# Tuning an antibody against an Immunity protein 40 domain

Our target is an Immunity protein 40 domain-containing protein from Actinomycetes: MTVTDLSFLQPDLQSGARCDPNGEVSWPASQASAVIEALAGSGRLILGLDIRDYQSDGTFIEVPRWSYTGSDVQEACSIALAVLSHGDLPGEWVLVTW

Our starting antibody Fv, numbered sequentially along each chain (H: heavy, L: light; target residues unprefixed): VH: EVQLVESGGGLIQPGGSLRLSCAASGLDLEYFNMHWVRQAPGKGLEWVSVLRLKGKTHYADSVKGRFTISRNNSKNTLYLQMNSLRAEDTAIYYCARDQYLGFDSWGQGTLVTVSS VL: DIQMTQSPSSVSASVGDRVTITCRASQGISIYLAWYQQKPGKAPQLLIYAASMLQSGVPPRFSGSGSGTDFTLTITSLQPEDFASYYCQQINRGGRATFGGGTKVEIK

In silico complex, binder last:
């Protein structure tokens, strides 16, 4: 069991998080941009985004997937926001990796 | 492994109709924006249409009103219905998957020739 | 629609040369620009997305730069397999796309 530290986030972003036992953290799509901006604002390097369509039994479909291979905190933030605003999302949850 | 396979191309007279198919494997079409792109012989790439994952569609002005993009989710197949075909519609037609800011998977293309 | 002006339309080059291809958008498109390689008789292949990010499996001799309206694709040491046509592309938020006119890179 892995516990990811979310204490740098505003309380509503902490309470909105879906924390999986492996330490992965997802947010509702409506909160994802705010999470990305808070990550970058705190100097955290965003490594990826995945869109999740959670099923009623707790399993999920993970589509689509983006990974950042650079090392620039602000570049990663800008691209992550662009990925989210590109168009419709296939699921209601966004896994953010940093 | 993602594969897209187009079919349905052929020779047709002006004013005729064809339906192109794009069968997908290794991906579920309903989770992606899907596009048609064409290329006239010896020419560049021309975007034709998109079917957004929520069902909204857009068309290039050159084909609007004549072409219709659609999909059948149970068959995992994208379609392009082409009506009122013109000589300038002669091209190889590709389907492509849009993966965040770029088309990362393309089919091999299917040739449509519109000639009297 | 956004027009994409790509130049040059062709370039003759030798193996080992540095090749630069430019693309200009008629209005700002932020980083919503991709580059494709197409070899004769084949479908295009994605090289670069988000203006500067290499697609998986693309050799590091390819690089992209720019934002807003002016974009560049650079090949730093041309290899025999790089003789092909190259296209830039923008995709706006509505999913509509526009390609540049293409650049044919030919062996001298």
């Amino acid at each position: 069991m892995t516990v990811t530290d979310l204490s740098f986030l505003q309380p509503d972003l902490q309470s909105g998080a879906r924390c999986d036992p492996n330490g992965e953290v997802s947010w509702p799509a409506s909160q994802a941009s705010a999470v990305i901006e808070a990550l970058a604002g705190s100097g955290r390097l965003i490594l990826g985004l995945d869109i999740r369509d959670y099923q009623s039994d707790g399993t999920f479909i993970e589509v689509p997937r983006w990974s950042y291979t650079g090392s620039d905190v602000q570049e990663a933030c800008s691209i992550a926001l662009a990925v989210l605003s590109h168009g419709d999302l296939p699921g209601e949850w966004v896994l953010v990796t940093w | 492994e993602v594969q897209l396979v187009e079919s349905g191309g052929g020779l047709i007279q002006p004013g005729g109709s064809l339906r192109l198919s794009c069968a997908a494997s290794g991906l579920d079409l309903e989770y992606f924006n899907m596009h048609w792109v064409r290329q006239a012989p010896g020419k560049g790439l021309e975007w034709v249409s998109v079917l957004r994952l929520k069902g909204k569609t857009h068309y290039a002005d050159s084909v609007k009103g004549r072409f219709t993009i659609s999909r059948n989710n149970s068959k995992n197949t994208l379609y392009l219905q082409m009506n009122s075909l013109r000589a300038e519609d002669t091209a190889i037609y590709y389907c492509a998957r849009d993966q965040y800011l770029g088309f990362d998977s393309w089919g091999q293309g299917t040739l449509v020739t519109v000639s009297s | 629609d956004i027009q994409m002006t790509q130049s040059p339309s062709s370039v003759s080059a030798s193996v080992g040369d540095r090749v630069t291809i430019t693309c200009r958008a008629s209005q700002g498109i932020s980083i919503y620009l991709a580059w494709y390689q197409q070899k004769p008789g084949k479908a295009p292949q994605l090289l670069i997305y988000a203006a500067s990010m290499l697609q998986s499996g693309v050799p590091p001799r390819f690089s992209g730069s720019g934002s807003g309206t002016d974009f560049t694709l650079t090949i730093t040491s041309l290899q025999p397999e790089d003789f092909a046509s190259y296209y830039c592309q923008q995709i706006n938020r509505g999913g509509r796309a526009t390609f540049g006119g293409g650049t044919k890179v030919e062996i001298k």

Every structure and binding change you meet here is a computer prediction, not an observation.

## 1. L:Asn92Asp

We begin in CDR-L3, where L:Asn92 only grazes His86. With aspartate there, the binder is predicted to bind better, and this mutant becomes the current lead. The aspartate still just grazes His86, while H:Leu101 gains contact with Val83. Perhaps an acid suits the nearby histidine, but the evidence is thin.

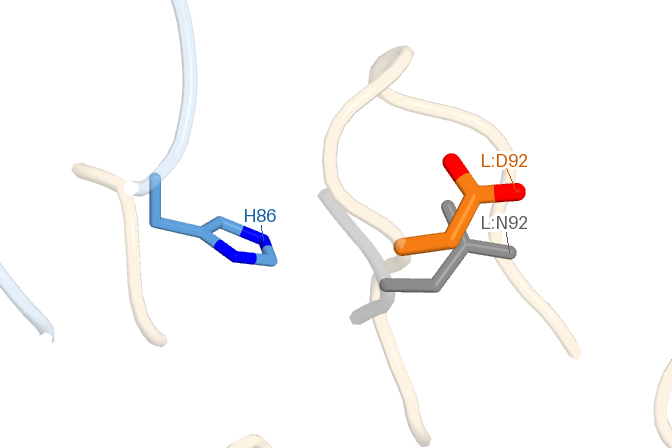
L:Asn92Asp beside His86, with the old side chain gray, the new one orange and target residues blue. Only one of the repeated predictions is pictured each time, with dashes for its possible hydrogen bonds; the text follows the consensus of the predictions, so the two can differ.

## 2. H:Tyr100Glu/L:Gly94Glu

H:Tyr100, in CDR-H3, rests against Arg65; L:Gly94, in CDR-L3, has no lasting contact. Computed association is favored over the current lead, so we keep both changes. H:Glu100 forms a salt bridge with Arg65 and a hydrogen bond to His86, while L:Glu94 stays clear and H:Leu101 loses Val83. Charge pairing is the likely benefit, though the changes come together.

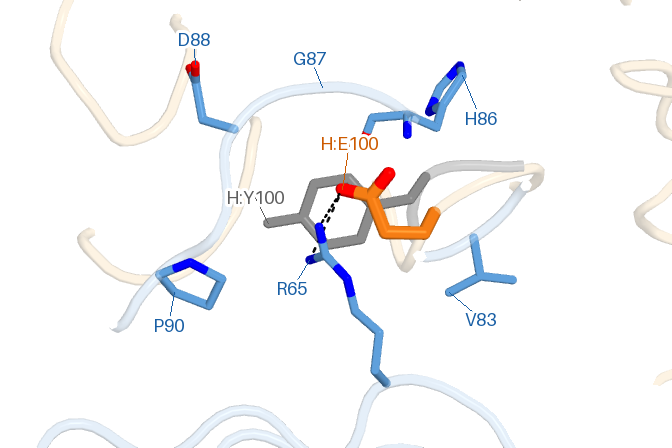
H:Tyr100Glu with Arg65, Val83, His86, Gly87, Asp88 and Pro90.

## 3. H:Glu100Lys

Now we reverse the charge of that glutamate, the partner of Arg65 and His86. The mutant is expected to bind less tightly, and we keep glutamate. Lysine loses both polar links and hardly reaches Arg65, which presumably repels it. H:Leu101 regains Val83, but that does not compensate.

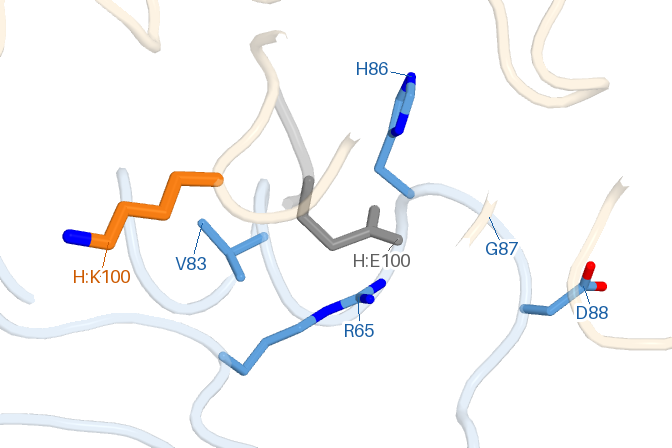
H:Glu100Lys with Arg65, Val83, His86, Gly87 and Asp88.

## 4. H:Leu53Val/L:Tyr32Val

H:Leu53, in CDR-H2, lies on Asp88, Leu89 and Pro90; L:Tyr32, in CDR-L1, lies on Ala82 and His86. Put simply, the two valines make the modelled binder stick more tightly, and both stay. H:Val53 gives up Leu89, L:Val32 gives up Ala82, and the light chain loses two backbone hydrogen bonds to His86. But H:Tyr31 gains one to Arg65, and H:Lys54 one to Asp88. Smaller side chains may let the heavy chain settle closer.

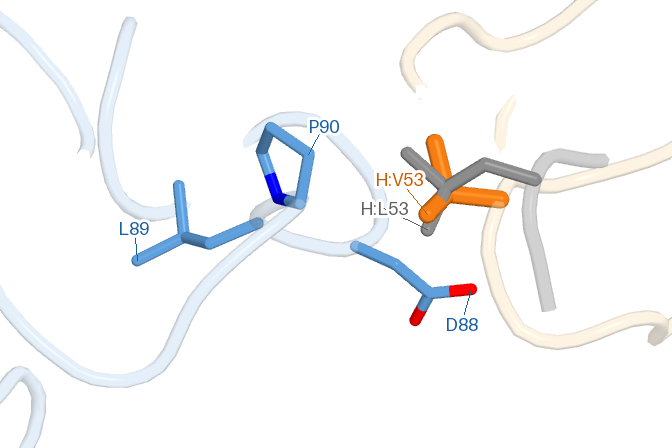
H:Leu53Val with Asp88, Leu89 and Pro90.

## 5. H:Tyr31Gln/H:Leu101Met

H:Tyr31, in CDR-H1, covers Ile61, Val63 and Pro90; H:Leu101, in CDR-H3, nestles against Ala82, Val83 and His86. If we apply both changes, predicted binding drops sharply, so the current lead stands. Of those side-chain partners, glutamine retains only Val63 and methionine only Ala82. Two largely hydrophobic patches lose cover at once, which probably explains the drop.

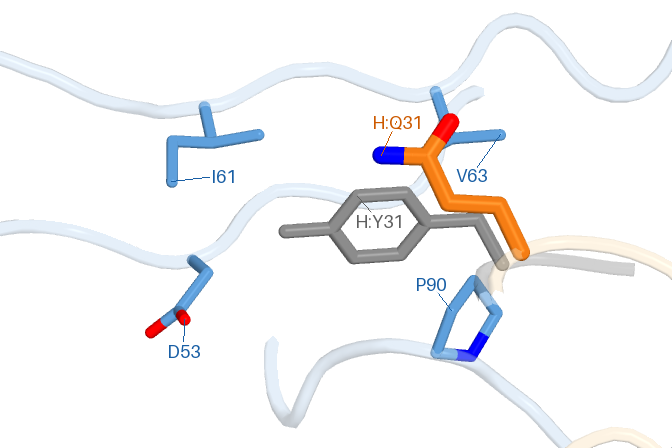
H:Tyr31Gln with the target's Asp53, Ile61, Val63 and Pro90.

## 6. L:Arg93Trp

Back in CDR-L3, L:Arg93 leans on Ser85. Looking at tryptophan here, the computed verdict is unfavorable, and arginine remains. The ring merely brushes Ser85 and His86. This polar edge seems to suit a flexible, charged side chain better than a rigid aromatic one.

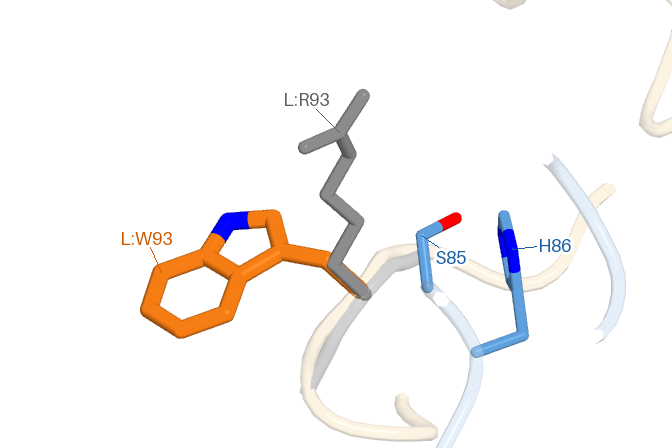
L:Arg93Trp with Ser85 and His86.

## 7. H:Leu101Ser/L:Val32Ile

We return to H:Leu101, on Ala82, Val83 and His86, along with L:Val32, on His86. With these changes, the binder is predicted to bind much worse, and we discard them. Isoleucine keeps His86, but serine loses all three partners, and H:Arg52 and H:Val53 no longer pack against Asp88. Serine is probably too small and polar, though neither change is tested alone.

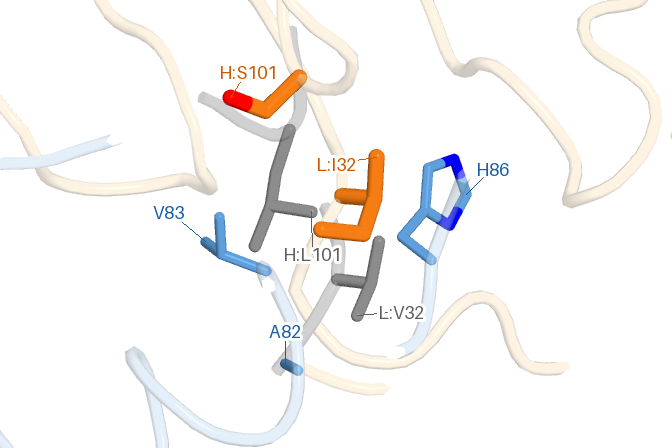
H:Leu101Ser/L:Val32Ile with Ala82, Val83 and His86.

## 8. H:Asn33Asp

H:Asn33, in CDR-H1, skims Gly87 and Asp88. With aspartate, modelled association is favored over the current lead, and we adopt it. That is surprising: the new acid sits near Asp88, and H:Arg52 loses its salt bridge there. New hydrogen bonds, from H:Arg52 to the His86 backbone and from the H:Val53 backbone to Asp88, may outweigh the repulsion.

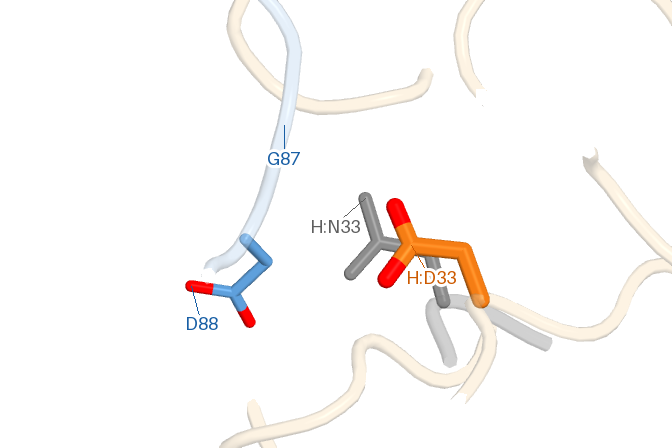
H:Asn33Asp with Gly87 and Asp88.

## 9. H:Arg52Lys

H:Arg52, in CDR-H2, now bonds to the His86 backbone and lies against Asp88. With lysine, the binder is expected to bind about as tightly, so arginine stays. Lysine trades that hydrogen bond for a salt bridge with Asp88, while contacts elsewhere come and go. Either positive side chain appears to serve.

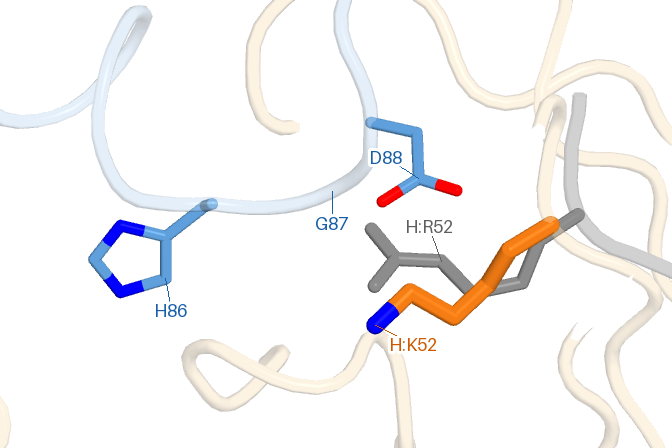
H:Arg52Lys with His86, Gly87 and Asp88.

## 10. H:Asp98His

H:Asp98, in CDR-H3, has no persistent contact with the target. In short, histidine makes the predicted grip tighter, and we carry it forward. It touches His86 and Gly87 only lightly, but watch its neighbors. H:Asp33 now meets Gly87 and bonds to the Asp88 backbone, and H:Arg52 swaps its His86 bond for the Asp88 salt bridge. Removing a negative charge may ease the approach to this acidic loop, although CDR-H1 loses hold of Arg65.

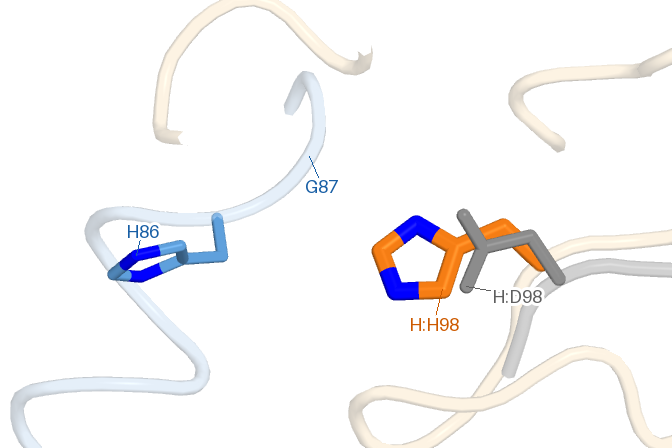
H:Asp98His with His86 and Gly87.

## 11. L:Ser52Asp

L:Ser52, in CDR-L2, is just within reach of Glu75. If we put aspartate here, computed binding stays roughly flat, and we keep serine. The change brings two negative charges close together, but perhaps this rim is exposed enough for water to screen them.

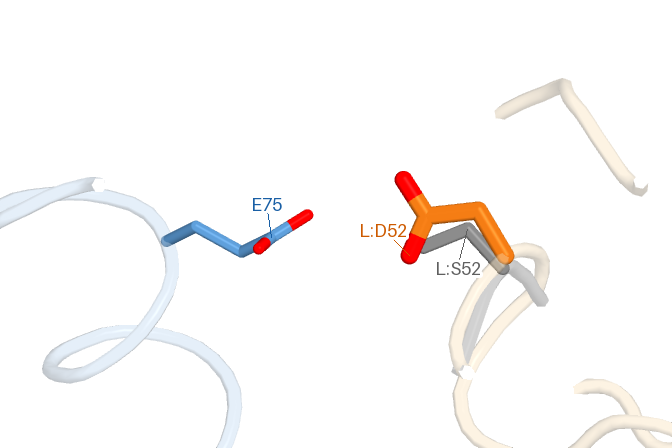
L:Ser52Asp with Glu75.

## 12. H:Tyr31Trp/L:Tyr49Arg

H:Tyr31 covers Ile61, Val63 and Pro90, while the framework residue L:Tyr49 both packs against Trp66 and hydrogen-bonds to it. For this pair, the predicted verdict is unfavorable, and both tyrosines remain. Tryptophan preserves all three contacts, but arginine loses Trp66 entirely, and H:Gln99 loses its bond to the Pro64 backbone. I suspect the arginine, though we cannot separate the two.

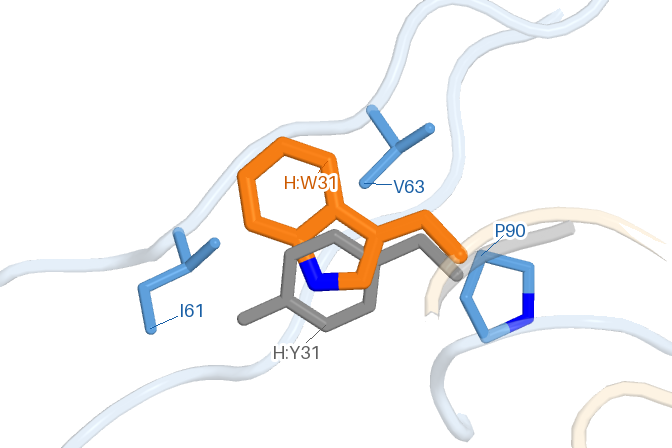
H:Tyr31Trp with Ile61, Val63 and Pro90.

## 13. H:Lys54Asn/L:Ala50Val

H:Lys54, in CDR-H2, lies against Asp88 and bonds to it through the backbone; L:Ala50, in CDR-L2, touches Ile79. This mutant is predicted to bind far worse, so we set it aside. Both positions keep their partners, and asparagine even adds a hydrogen bond. However, H:Asp33 loses Gly87 and its bond to Asp88, and L:Tyr49 loses its bond to Trp66. The missing positive charge, crowding by valine, or both could be responsible.

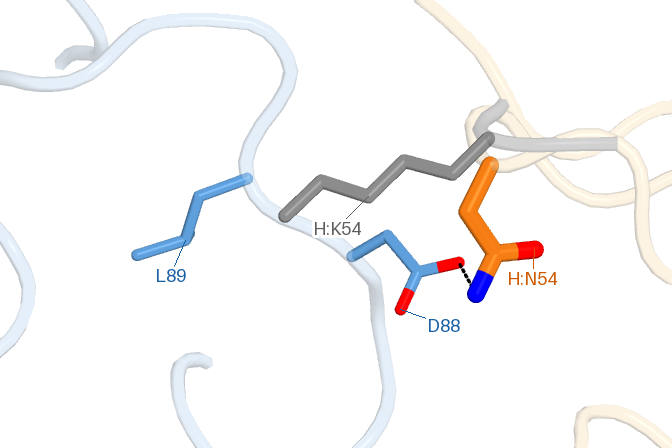
H:Lys54Asn with Asp88 and Leu89.

## 14. H:Lys54Asp/L:Met53Leu

Again we change H:Lys54, beside Asp88, this time with L:Met53, which spans Tyr68 and Ile79 from CDR-L2. Modelled association is strongly disfavored relative to the current lead, which we retain. Aspartate puts like charge next to Asp88. Leucine keeps both partners, yet L:Tyr49 comes off Trp66. Both mutants lacking this lysine also disturb Trp66, so either the charge or the light-chain fit may matter.

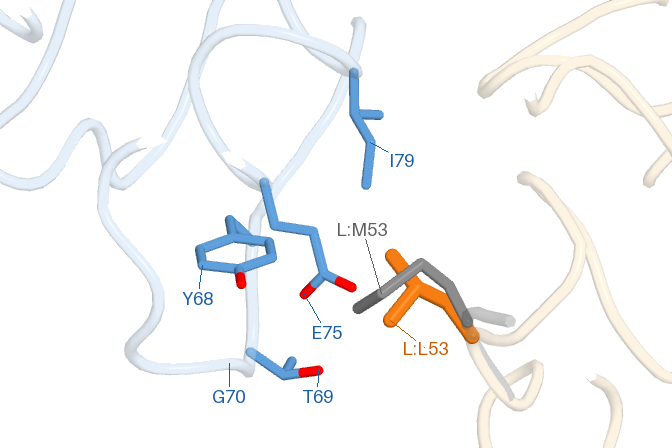
L:Met53Leu with Tyr68, Thr69, Gly70, Glu75 and Ile79.

## 15. H:Glu100Asp

In the current lead, H:Glu100 rests on Trp66, without its earlier salt bridge. With aspartate, the binder is expected to bind about as tightly, and glutamate stays. The shorter acid keeps Trp66. Recalling the lysine mutant, we can infer that charge matters more here than length.

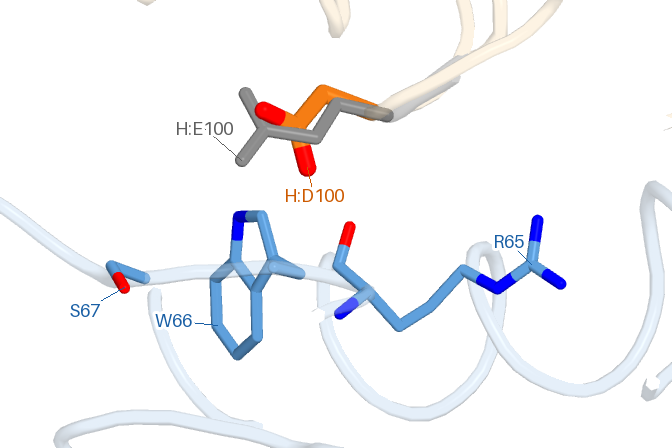
H:Glu100Asp with Arg65, Trp66 and Ser67.

## 16. L:Ser52Gly

We revisit L:Ser52 and its faint contact with Glu75. Simply put, glycine leaves the modelled binder sticking much as before, so we keep serine. The contact disappears at no evident cost, suggesting, as aspartate did, that this position contributes little.

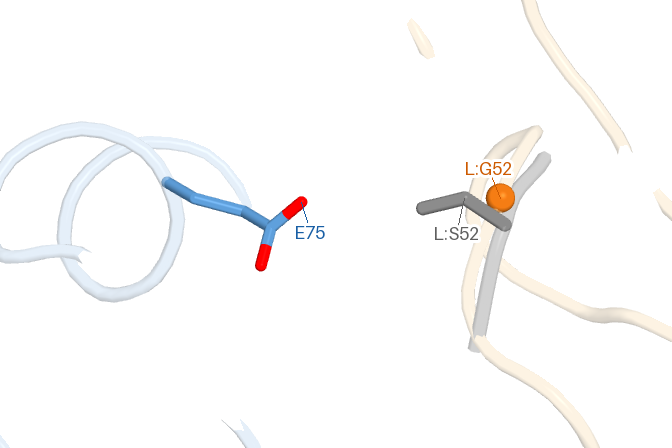
L:Ser52Gly with Glu75.

## What this target wants

Our best design comes from mutant 10 and is predicted to bind far better than the start, with a confidently modelled interface. It carries H:Asn33Asp/H:Leu53Val/H:Asp98His/H:Tyr100Glu and L:Tyr32Val/L:Asn92Asp/L:Gly94Glu.

Here is its sequence: VH: EVQLVESGGGLIQPGGSLRLSCAASGLDLEYFDMHWVRQAPGKGLEWVSVLRVKGKTHYADSVKGRFTISRNNSKNTLYLQMNSLRAEDTAIYYCARHQELGFDSWGQGTLVTVSS VL: DIQMTQSPSSVSASVGDRVTITCRASQGISIVLAWYQQKPGKAPQLLIYAASMLQSGVPPRFSGSGSGTDFTLTITSLQPEDFASYYCQQIDREGRATFGGGTKVEIK

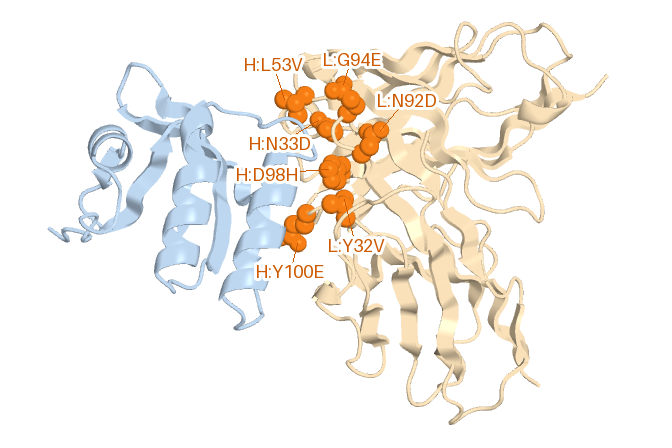
The whole final complex, with the target pale blue, the binder pale orange and side chains that differ from the start as orange spheres.

So what do the predictions favor? First, cover for the hydrophobic surfaces: an aromatic ring at H:31 over Ile61, Val63 and Pro90, leucine at H:101 against Ala82, Val83 and His86, and tyrosine at L:49 on Trp66. L:Ala50 and L:Met53 supply the nonpolar contacts around Ile79, and compact valines suit H:53 and L:32. These preferences come from paired changes, so individual credit is uncertain.

Second, they favor well-placed charge. Near Asp88, that means a positive residue at H:52, probably lysine at H:54, and histidine rather than aspartate at H:98. H:Asp33 is the exception, an acid that bonds to the loop's backbone. An acid also suits H:100, near Arg65, and L:92, near His86, while arginine suits L:93 beside Ser85. L:52 looks tolerant.

Finally, the predictions argue against lysine at H:100 and tryptophan at L:93. They also warn against combinations that remove H:Lys54, uncover the hydrophobic patches or loosen the hold on Trp66.